Target, a Dabb family protein from Eubacteriales: MIRQVVLMKLKEEAEHATSEHNGRLIQEGMKRLEGVIEGLDSVQVWLGLEFDRKYNVCIVNDFVSREAMEAYGAHPDHQKMRTFIHKVVEDDRPAFNCIL

Starting binder: MSLSEEEKQMLELMIESAKEMVANMAQAAKDNPEIQESLKELDKALDGLMEQLENASAEELAQIFDNFVDLMESLFTPDDPELLKLIDKFSGS

Predicted starting complex, target first:
Amino acid sequence: MIRQVVLMKLKEEAEHATSEHNGRLIQEGMKRLEGVIEGLDSVQVWLGLEFDRKYNVCIVNDFVSREAMEAYGAHPDHQKMRTFIHKVVEDDRPAFNCIL
Amino acid sequence: MSLSEEEKQMLELMIESAKEMVANMAQAAKDNPEIQESLKELDKALDGLMEQLENASAEELAQIFDNFVDLMESLFTPDDPELLKLIDKFSGS
Repeated sequence: MIRQVVLMKLKEEAEHATSEHNGRLIQEGMKRLEGVIEGLDSVQVWLGLEFDRKYNVCIVNDFVSREAMEAYGAHPDHQKMRTFIHKVVEDDRPAFNCIL
Repeated sequence: MSLSEEEKQMLELMIESAKEMVANMAQAAKDNPEIQESLKELDKALDGLMEQLENASAEELAQIFDNFVDLMESLFTPDDPELLKLIDKFSGS
């Protein structure tokens, strides 16, 4: 099992919407991938919009294998989410992974 | 679950995941004592954050989150090229 943790900062306004609206779209869109992408075992998305923070989105993905994580990177439904995410979050998106 | 309980659970998950990464790195660099010492210091700092989290107020959770971010940022900007190679195996964006 491979875990990937990603931190992001929502832009205050993007795509004609607030950070709260765009954050909910990320949360809903990412969670939907859990039942669609083979080998994506679980998705957790947290929004920290109540306080001003350096990062206010955390995504935790658990993959059944390293191969599954690589396939996720190329998956069309993930790439659609990635395209949207890049429009609505700041460029600084630190991530780390671990072997569970 | 309240917003503060959700944040606490996510912080626990983030800190536990970082500790697992440190363990993976320690195994990968088992023959490098300078890296082992750096990883031991990082693991101690993560344990300290986990202890603060147990009885944290909502305001303290926000501070613990920022402290965790600062700690992880210092890890991902090392001066040591051998440590940087190791980190590249576990980092991504």

The site is formed mainly by the target's β-strands, including W46, C58, V60 and the segment from A95 to I99, and is flanked by E50, F51 and the loop carrying R53, K54 and Y55. The binder lays its first and third helices across this surface, and its F90 and G92 make backbone hydrogen bonds to target N97 and A95. All structures and binding outcomes here are computed predictions, not measurements. Each design adds substitutions to the working design, the best so far, which is initially the starting binder.

M21F is flagged for a predicted loss of affinity. In helix 1, both methionine and phenylalanine pack against target F96, but with the ring in place binder A18 and F68 lose their contacts with that residue, while binder N24 gains one with target C98. The rigid ring may fit this shared space less well than a flexible chain.

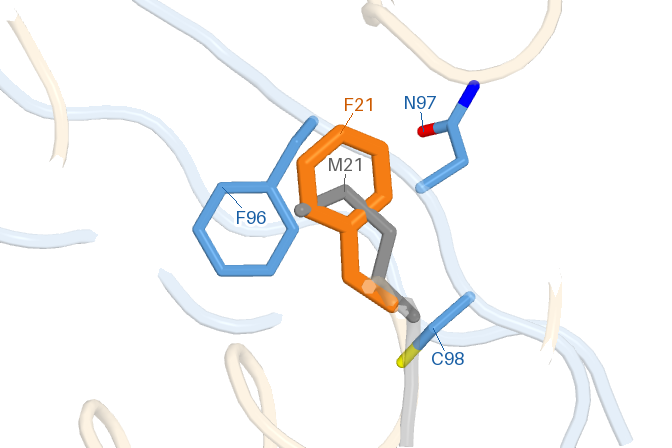
Binder M21F with target F96, N97 and C98; in the close-ups, the old side chain is gray, the new one orange and target residues blue. Each close-up shows one of several predicted models, with close polar atoms joined by dashes; the text follows the consensus of the predictions, so the two can differ.

If L3F/F76W is made, the binder is expected to bind about equally well. F3, in helix 1, rests on target E50, which leucine only grazes, and W76, in helix 3, keeps the contact with target F96. The extra aromatic surface brings no evident benefit, and neither substitution is kept.

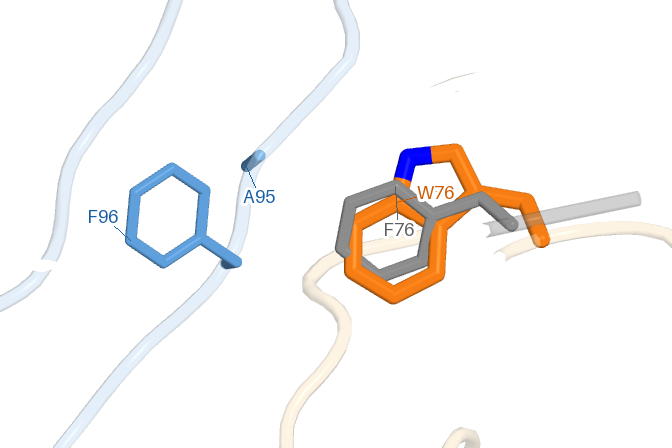
Binder F76W with target A95 and F96.

Judged against the working design, M21E greatly diminishes predicted binding. Glutamate still lies against target F96, but the backbone hydrogen bonds from binder F90 and G92 to target N97 and A95 disappear. A charge is probably costly beside this nonpolar ring, and the disturbance appears to reach the binder's C-terminus.

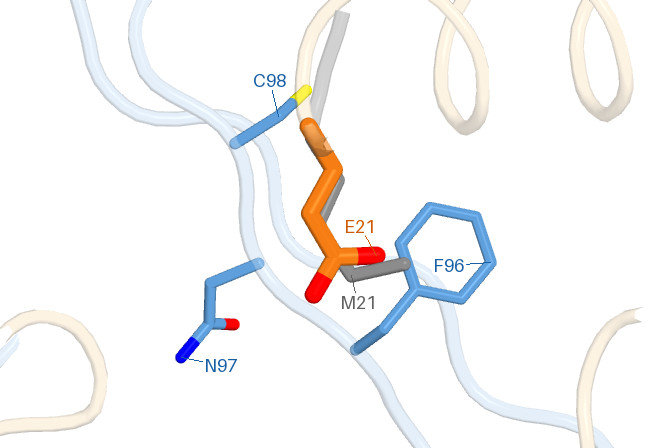
Binder M21E with target F96, N97 and C98.

E73M/K89T is flagged as likely to leave affinity about unchanged. In helix 3, E73 forms a salt bridge with target K54 and a hydrogen bond to target Y55, but also sits near the like charge of target D92. Methionine trades these for packing on target P94, and binder D70 takes over the salt bridge, so gains and losses may cancel. Position 89, in helix 4, only brushes target N97 before and after.

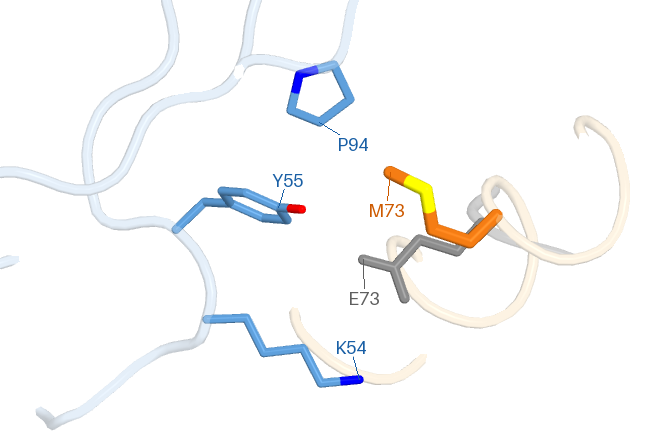
Binder E73M with target K54, Y55 and P94.

With S93V, the binder should bind about as well as before, according to the prediction. The terminal serine lightly touches target R93, P94 and A95, and valine only A95. Binder F68 loses its contact with target F96 at no apparent cost.

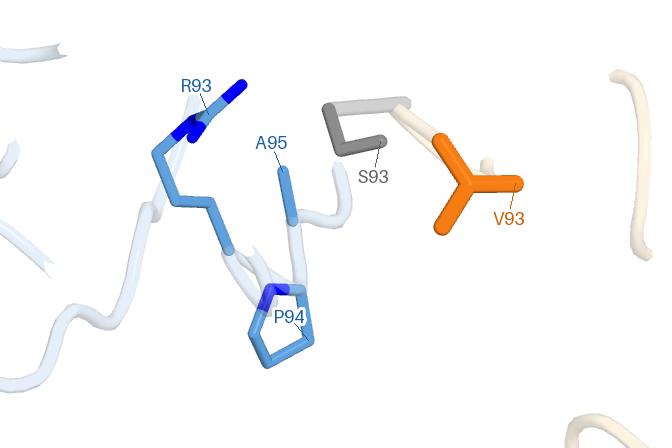
Binder S93V with target R93, P94 and A95.

Relative to the working design, F76Q improves predicted binding. Phenylalanine in helix 3 packs on target F96, whereas glutamine makes no lasting target contact, and binder F65 also leaves target R53. The contacts do not explain the gain, although it suggests that an aromatic residue is dispensable here. F76Q enters the working design.

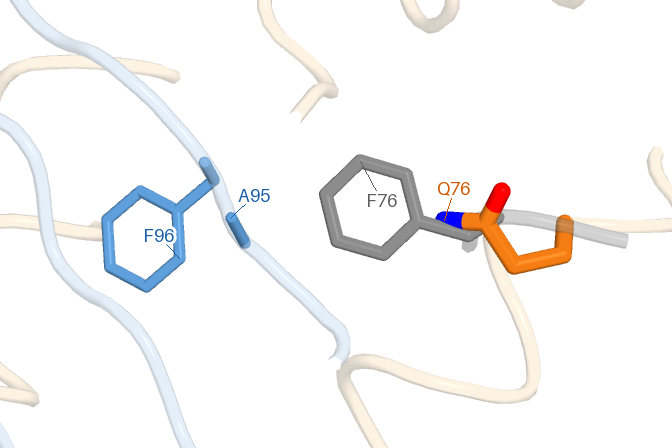
Binder F76Q with target A95 and F96.

S17F/E20D is flagged for a large predicted loss of affinity. In the working design, these helix 1 positions sit against the strands: S17 hydrogen-bonds to target R3 and packs on target F96, and E20 packs on target C98. The new design cannot be placed on the target with confidence. Replacing a small hydroxyl-bearing side chain with a bulky ring is a plausible cause, but the shortening at position 20 may contribute.

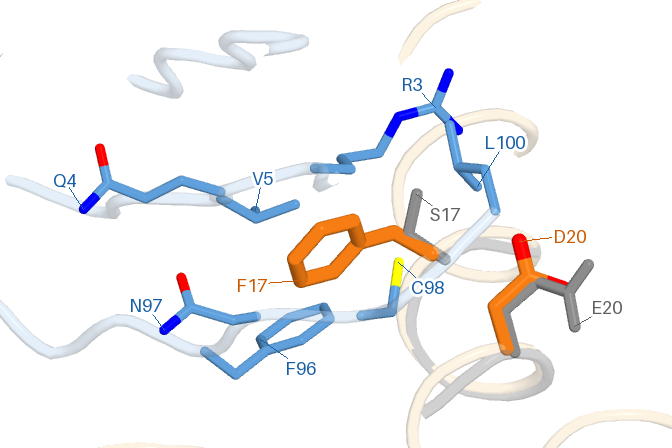
Binder S17F/E20D, laid onto the earlier design's pose, with target R3, Q4, V5, F96, N97, C98 and L100.

If A18G is made, the binder is predicted to bind less well. The alanine methyl group in helix 1 packs on target F96, which glycine scarcely reaches. The loss probably reflects this missing packing, and perhaps also glycine's poor helix propensity.

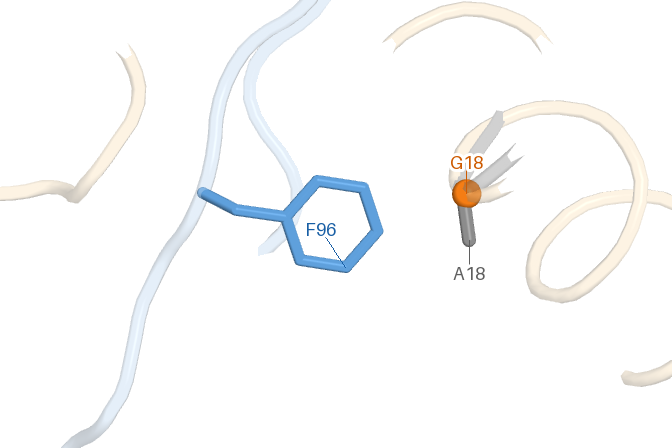
Binder A18G with target F96.

Compared with the working design, M21F/E60D lowers predicted binding. F21 again packs on target F96 while binder A18 and F68 lose contact with it, and the salt bridge from binder E7 to target R53 is also lost. Position 60, in helix 3, stays clear of the target as either acid. The result matches that of M21F alone, making it the likelier cause.

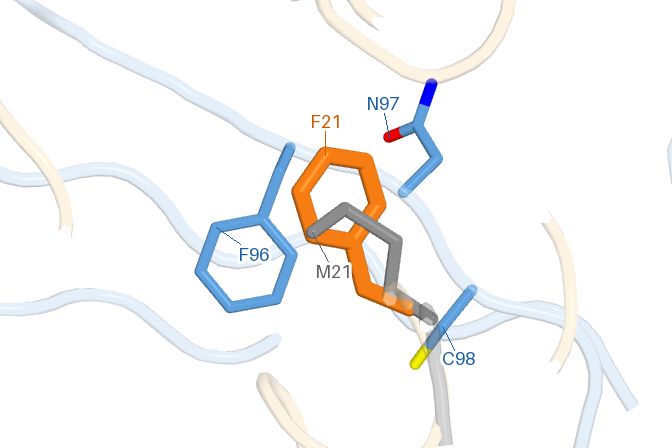
Binder M21F with target F96, N97 and C98.

A18G/M21F is flagged for a predicted drop in affinity. F21 keeps the contact with target F96, and G18 has almost none. Removing the neighboring methyl group could in principle make room for the ring, but these individually unfavorable substitutions do not rescue each other.

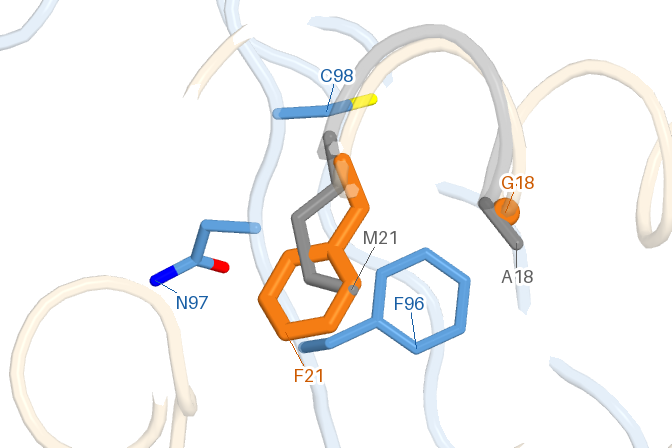
Binder A18G/M21F with target F96, N97 and C98.

If E6K/S17L is made, the binder is expected to bind far worse. No reliable binding arrangement emerges, so new contacts cannot be assigned. E6, in helix 1, only skims target W46, whereas S17 supplies the hydrogen bond to target R3. Together with S17F/E20D, this suggests that position 17 has little room for a large hydrophobic side chain, although neither design changes it alone.

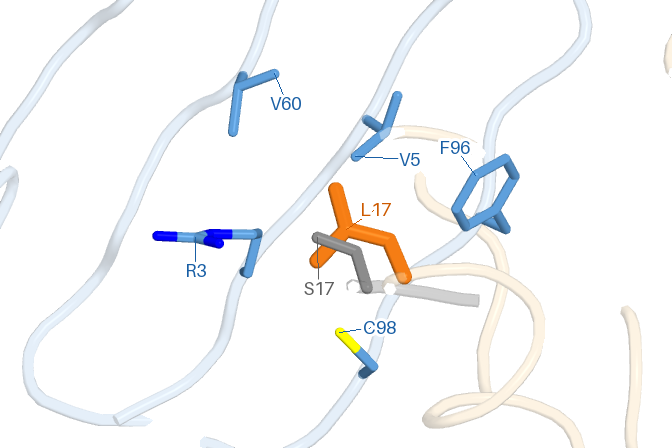
Binder S17L with target R3, V5, V60, F96 and C98.

Judged against the working design, E7F/K30R confers improved predicted binding. E7, in helix 1, packs on target W46 and pairs with target R53, but lies close to the like charge of target E50. Phenylalanine gives up the salt bridge, removes the repulsion and packs on both W46 and F51 of the target. Nearby, binder A62 and F65 gain contacts with target R53, and F65 also reaches target L7.

Loop position 30 has no persistent target contact as lysine or arginine. The aromatic packing is therefore the more plausible explanation, though E7F is not tested alone. Both substitutions join F76Q in the working design.

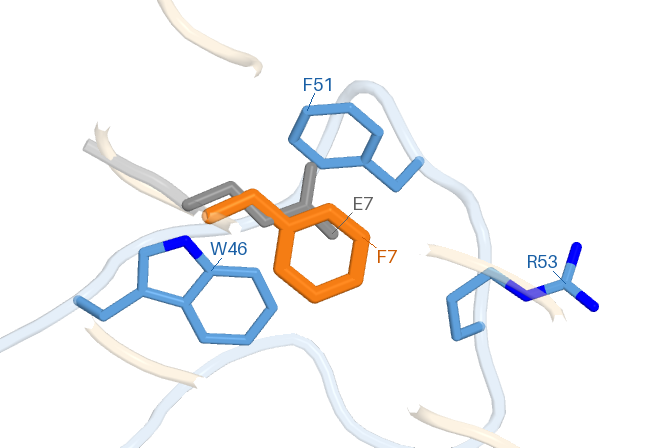
Binder E7F with target W46, F51 and R53.

M21F/F65Y is flagged for weaker predicted binding. F65, in helix 3, packs on target L7, W46, R53 and Y55. Tyrosine adds a hydrogen bond to the Y55 backbone but no longer packs on L7 or Y55. F21 stays on target F96, and binder F68 again loses that contact. Because M21F is unfavorable by itself, the effect of F65Y remains uncertain.

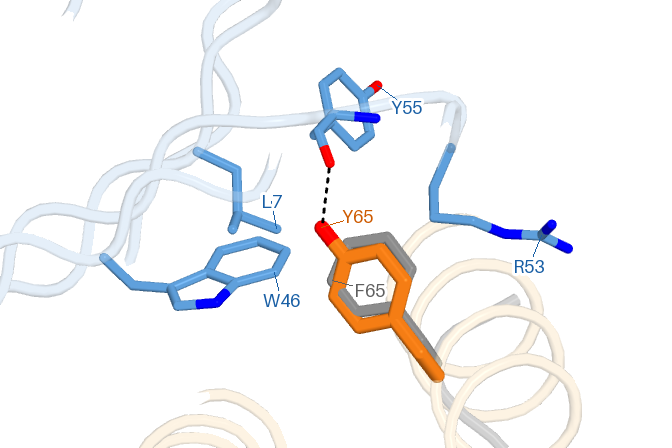
Binder F65Y with target L7, W46, R53 and Y55.

If L3P is made, predicted binding stays about the same. Leucine now packs on target E50 and F51, and proline does likewise. Proline is often tolerated in the first turn of a helix, which may explain why it is accepted here. It is not carried forward.

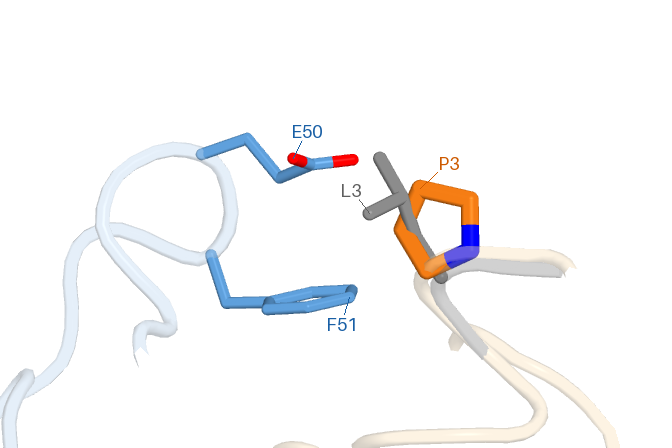
Binder L3P with target E50 and F51.

Against the working design, E6L/G92S makes little difference to predicted binding. Position 6 remains at the fringe of target W46. In the C-terminal loop, serine replaces glycine's backbone hydrogen bond to target A95 with a hydrogen bond to target N97, apparently an even exchange.

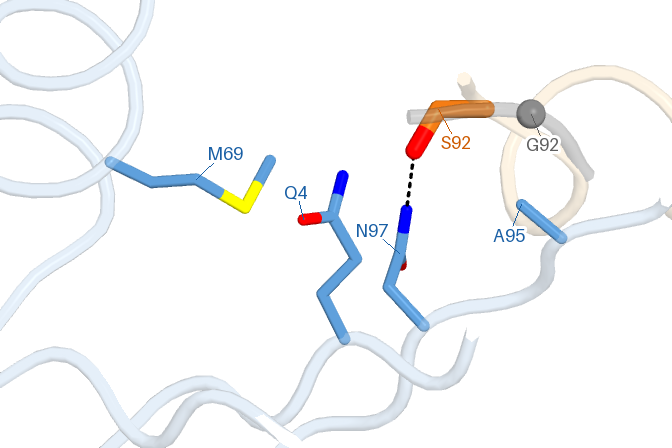
Binder G92S with target Q4, M69, A95 and N97.

M10R is flagged for a steep fall in predicted affinity. M10, in helix 1, covers a hydrophobic patch formed by target W46, C58 and V60, and arginine retains only W46. Binder L3, A62 and F65 also lose contacts with target E50, R53 and Y55, respectively. The charged group is probably excluded from the patch, loosening the surrounding interface.

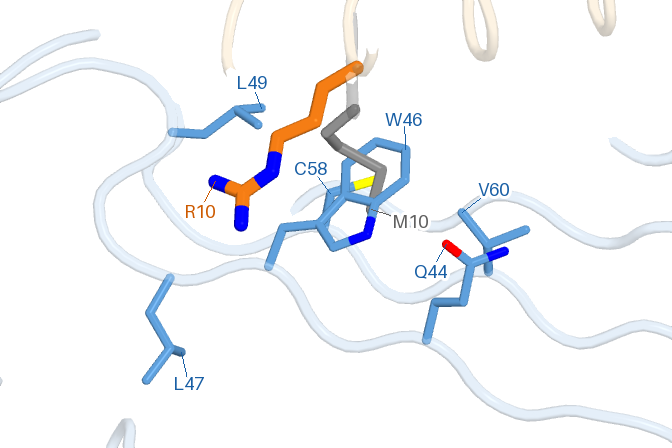
Binder M10R with target Q44, W46, L47, L49, C58 and V60.

With M14L, the binder is expected to bind about equally well. Leucine, a nonpolar residue of similar size, preserves the packing of this helix 1 position on target C58. Binder M10 loses its contact with target V60 without a clear penalty, and the working design keeps methionine.

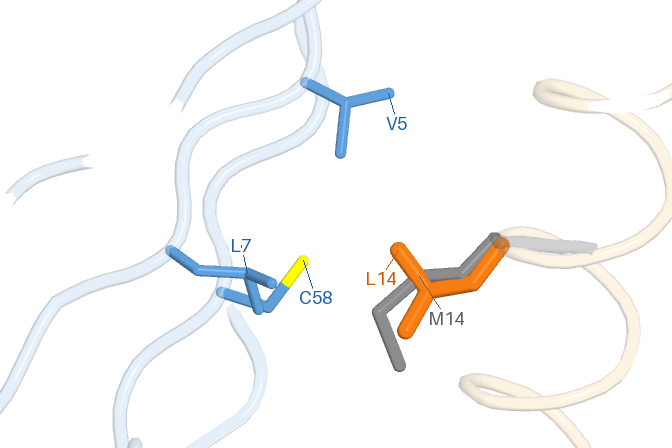
Binder M14L with target V5, L7 and C58.

Judged against the working design, L13V/F65Y diminishes predicted binding. The shorter V13, in helix 1, still meets target V60, but binder M10 no longer does. Y65 again hydrogen-bonds to the backbone of target Y55 and packs on target F51 and R53, while giving up packing on target L7, W46 and Y55. The new hydrogen bond may not repay the lost packing, but either substitution could be responsible.

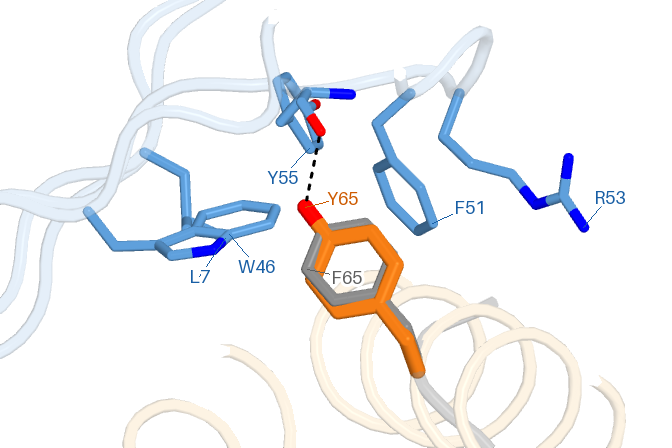
Binder F65Y with target L7, W46, F51, R53 and Y55.

A58P is flagged as probably neutral for predicted affinity. Neither alanine nor proline at this helix 3 position engages the target, and the interface contacts are unchanged. The substitution is not retained.

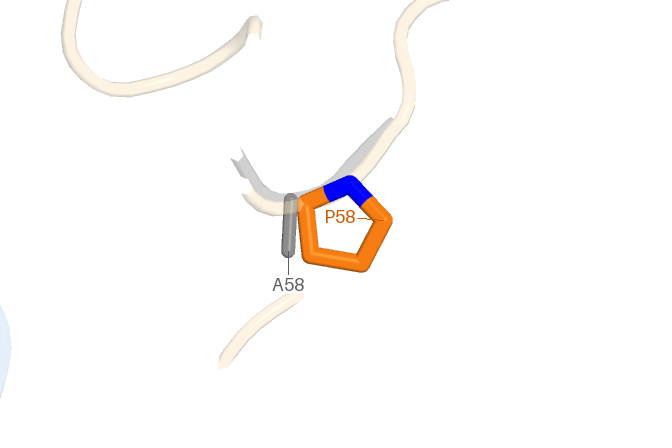
Binder A58P, with no target residue close enough to be drawn.

The best design overall carries E7F/K30R/F76Q. It is predicted to bind far better than the starting binder, and its interface is modelled with confidence.

Final binder: MSLSEEFKQMLELMIESAKEMVANMAQAARDNPEIQESLKELDKALDGLMEQLENASAEELAQIFDNFVDLMESLQTPDDPELLKLIDKFSGS

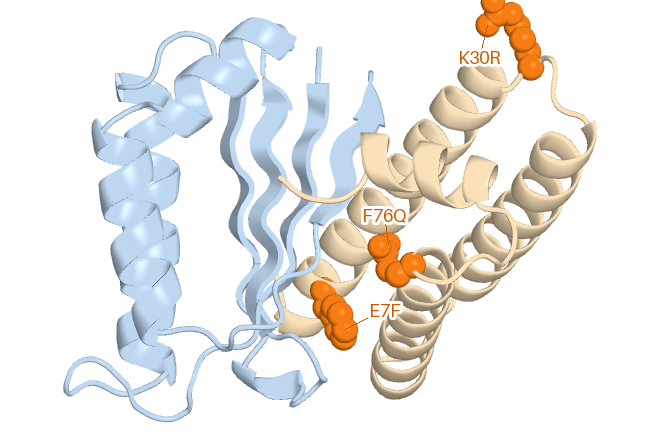
The final complex, with the target in pale blue, the binder in pale orange and side chains that differ from the start as orange spheres.

For this target, the predictions favor close nonpolar packing in two regions. Around target W46, F51, C58 and V60, the binder is best served by methionine at position 10, methionine or leucine at 14 and, on the evidence of paired substitutions, phenylalanine at 7 and 65 and leucine at 13. Around target F96, it needs well-fitting side chains more than added aromatic bulk: alanine at 18 and methionine at 21, with glutamine preferred to phenylalanine at 76. A small polar serine at 17, hydrogen-bonded to target R3, appears worth preserving, as does hydrogen bonding between the binder's C-terminus and the target strand around N97.

The predictions disfavor arginine at binder position 10, glutamate or phenylalanine at 21, glycine at 18 and, probably, large hydrophobic residues at 17. Tyrosine at 65 appears only in designs with weaker predicted binding. Binder positions 3, 58, 73, 89, 92 and 93 accept the substitutions tried, but with no predicted gain.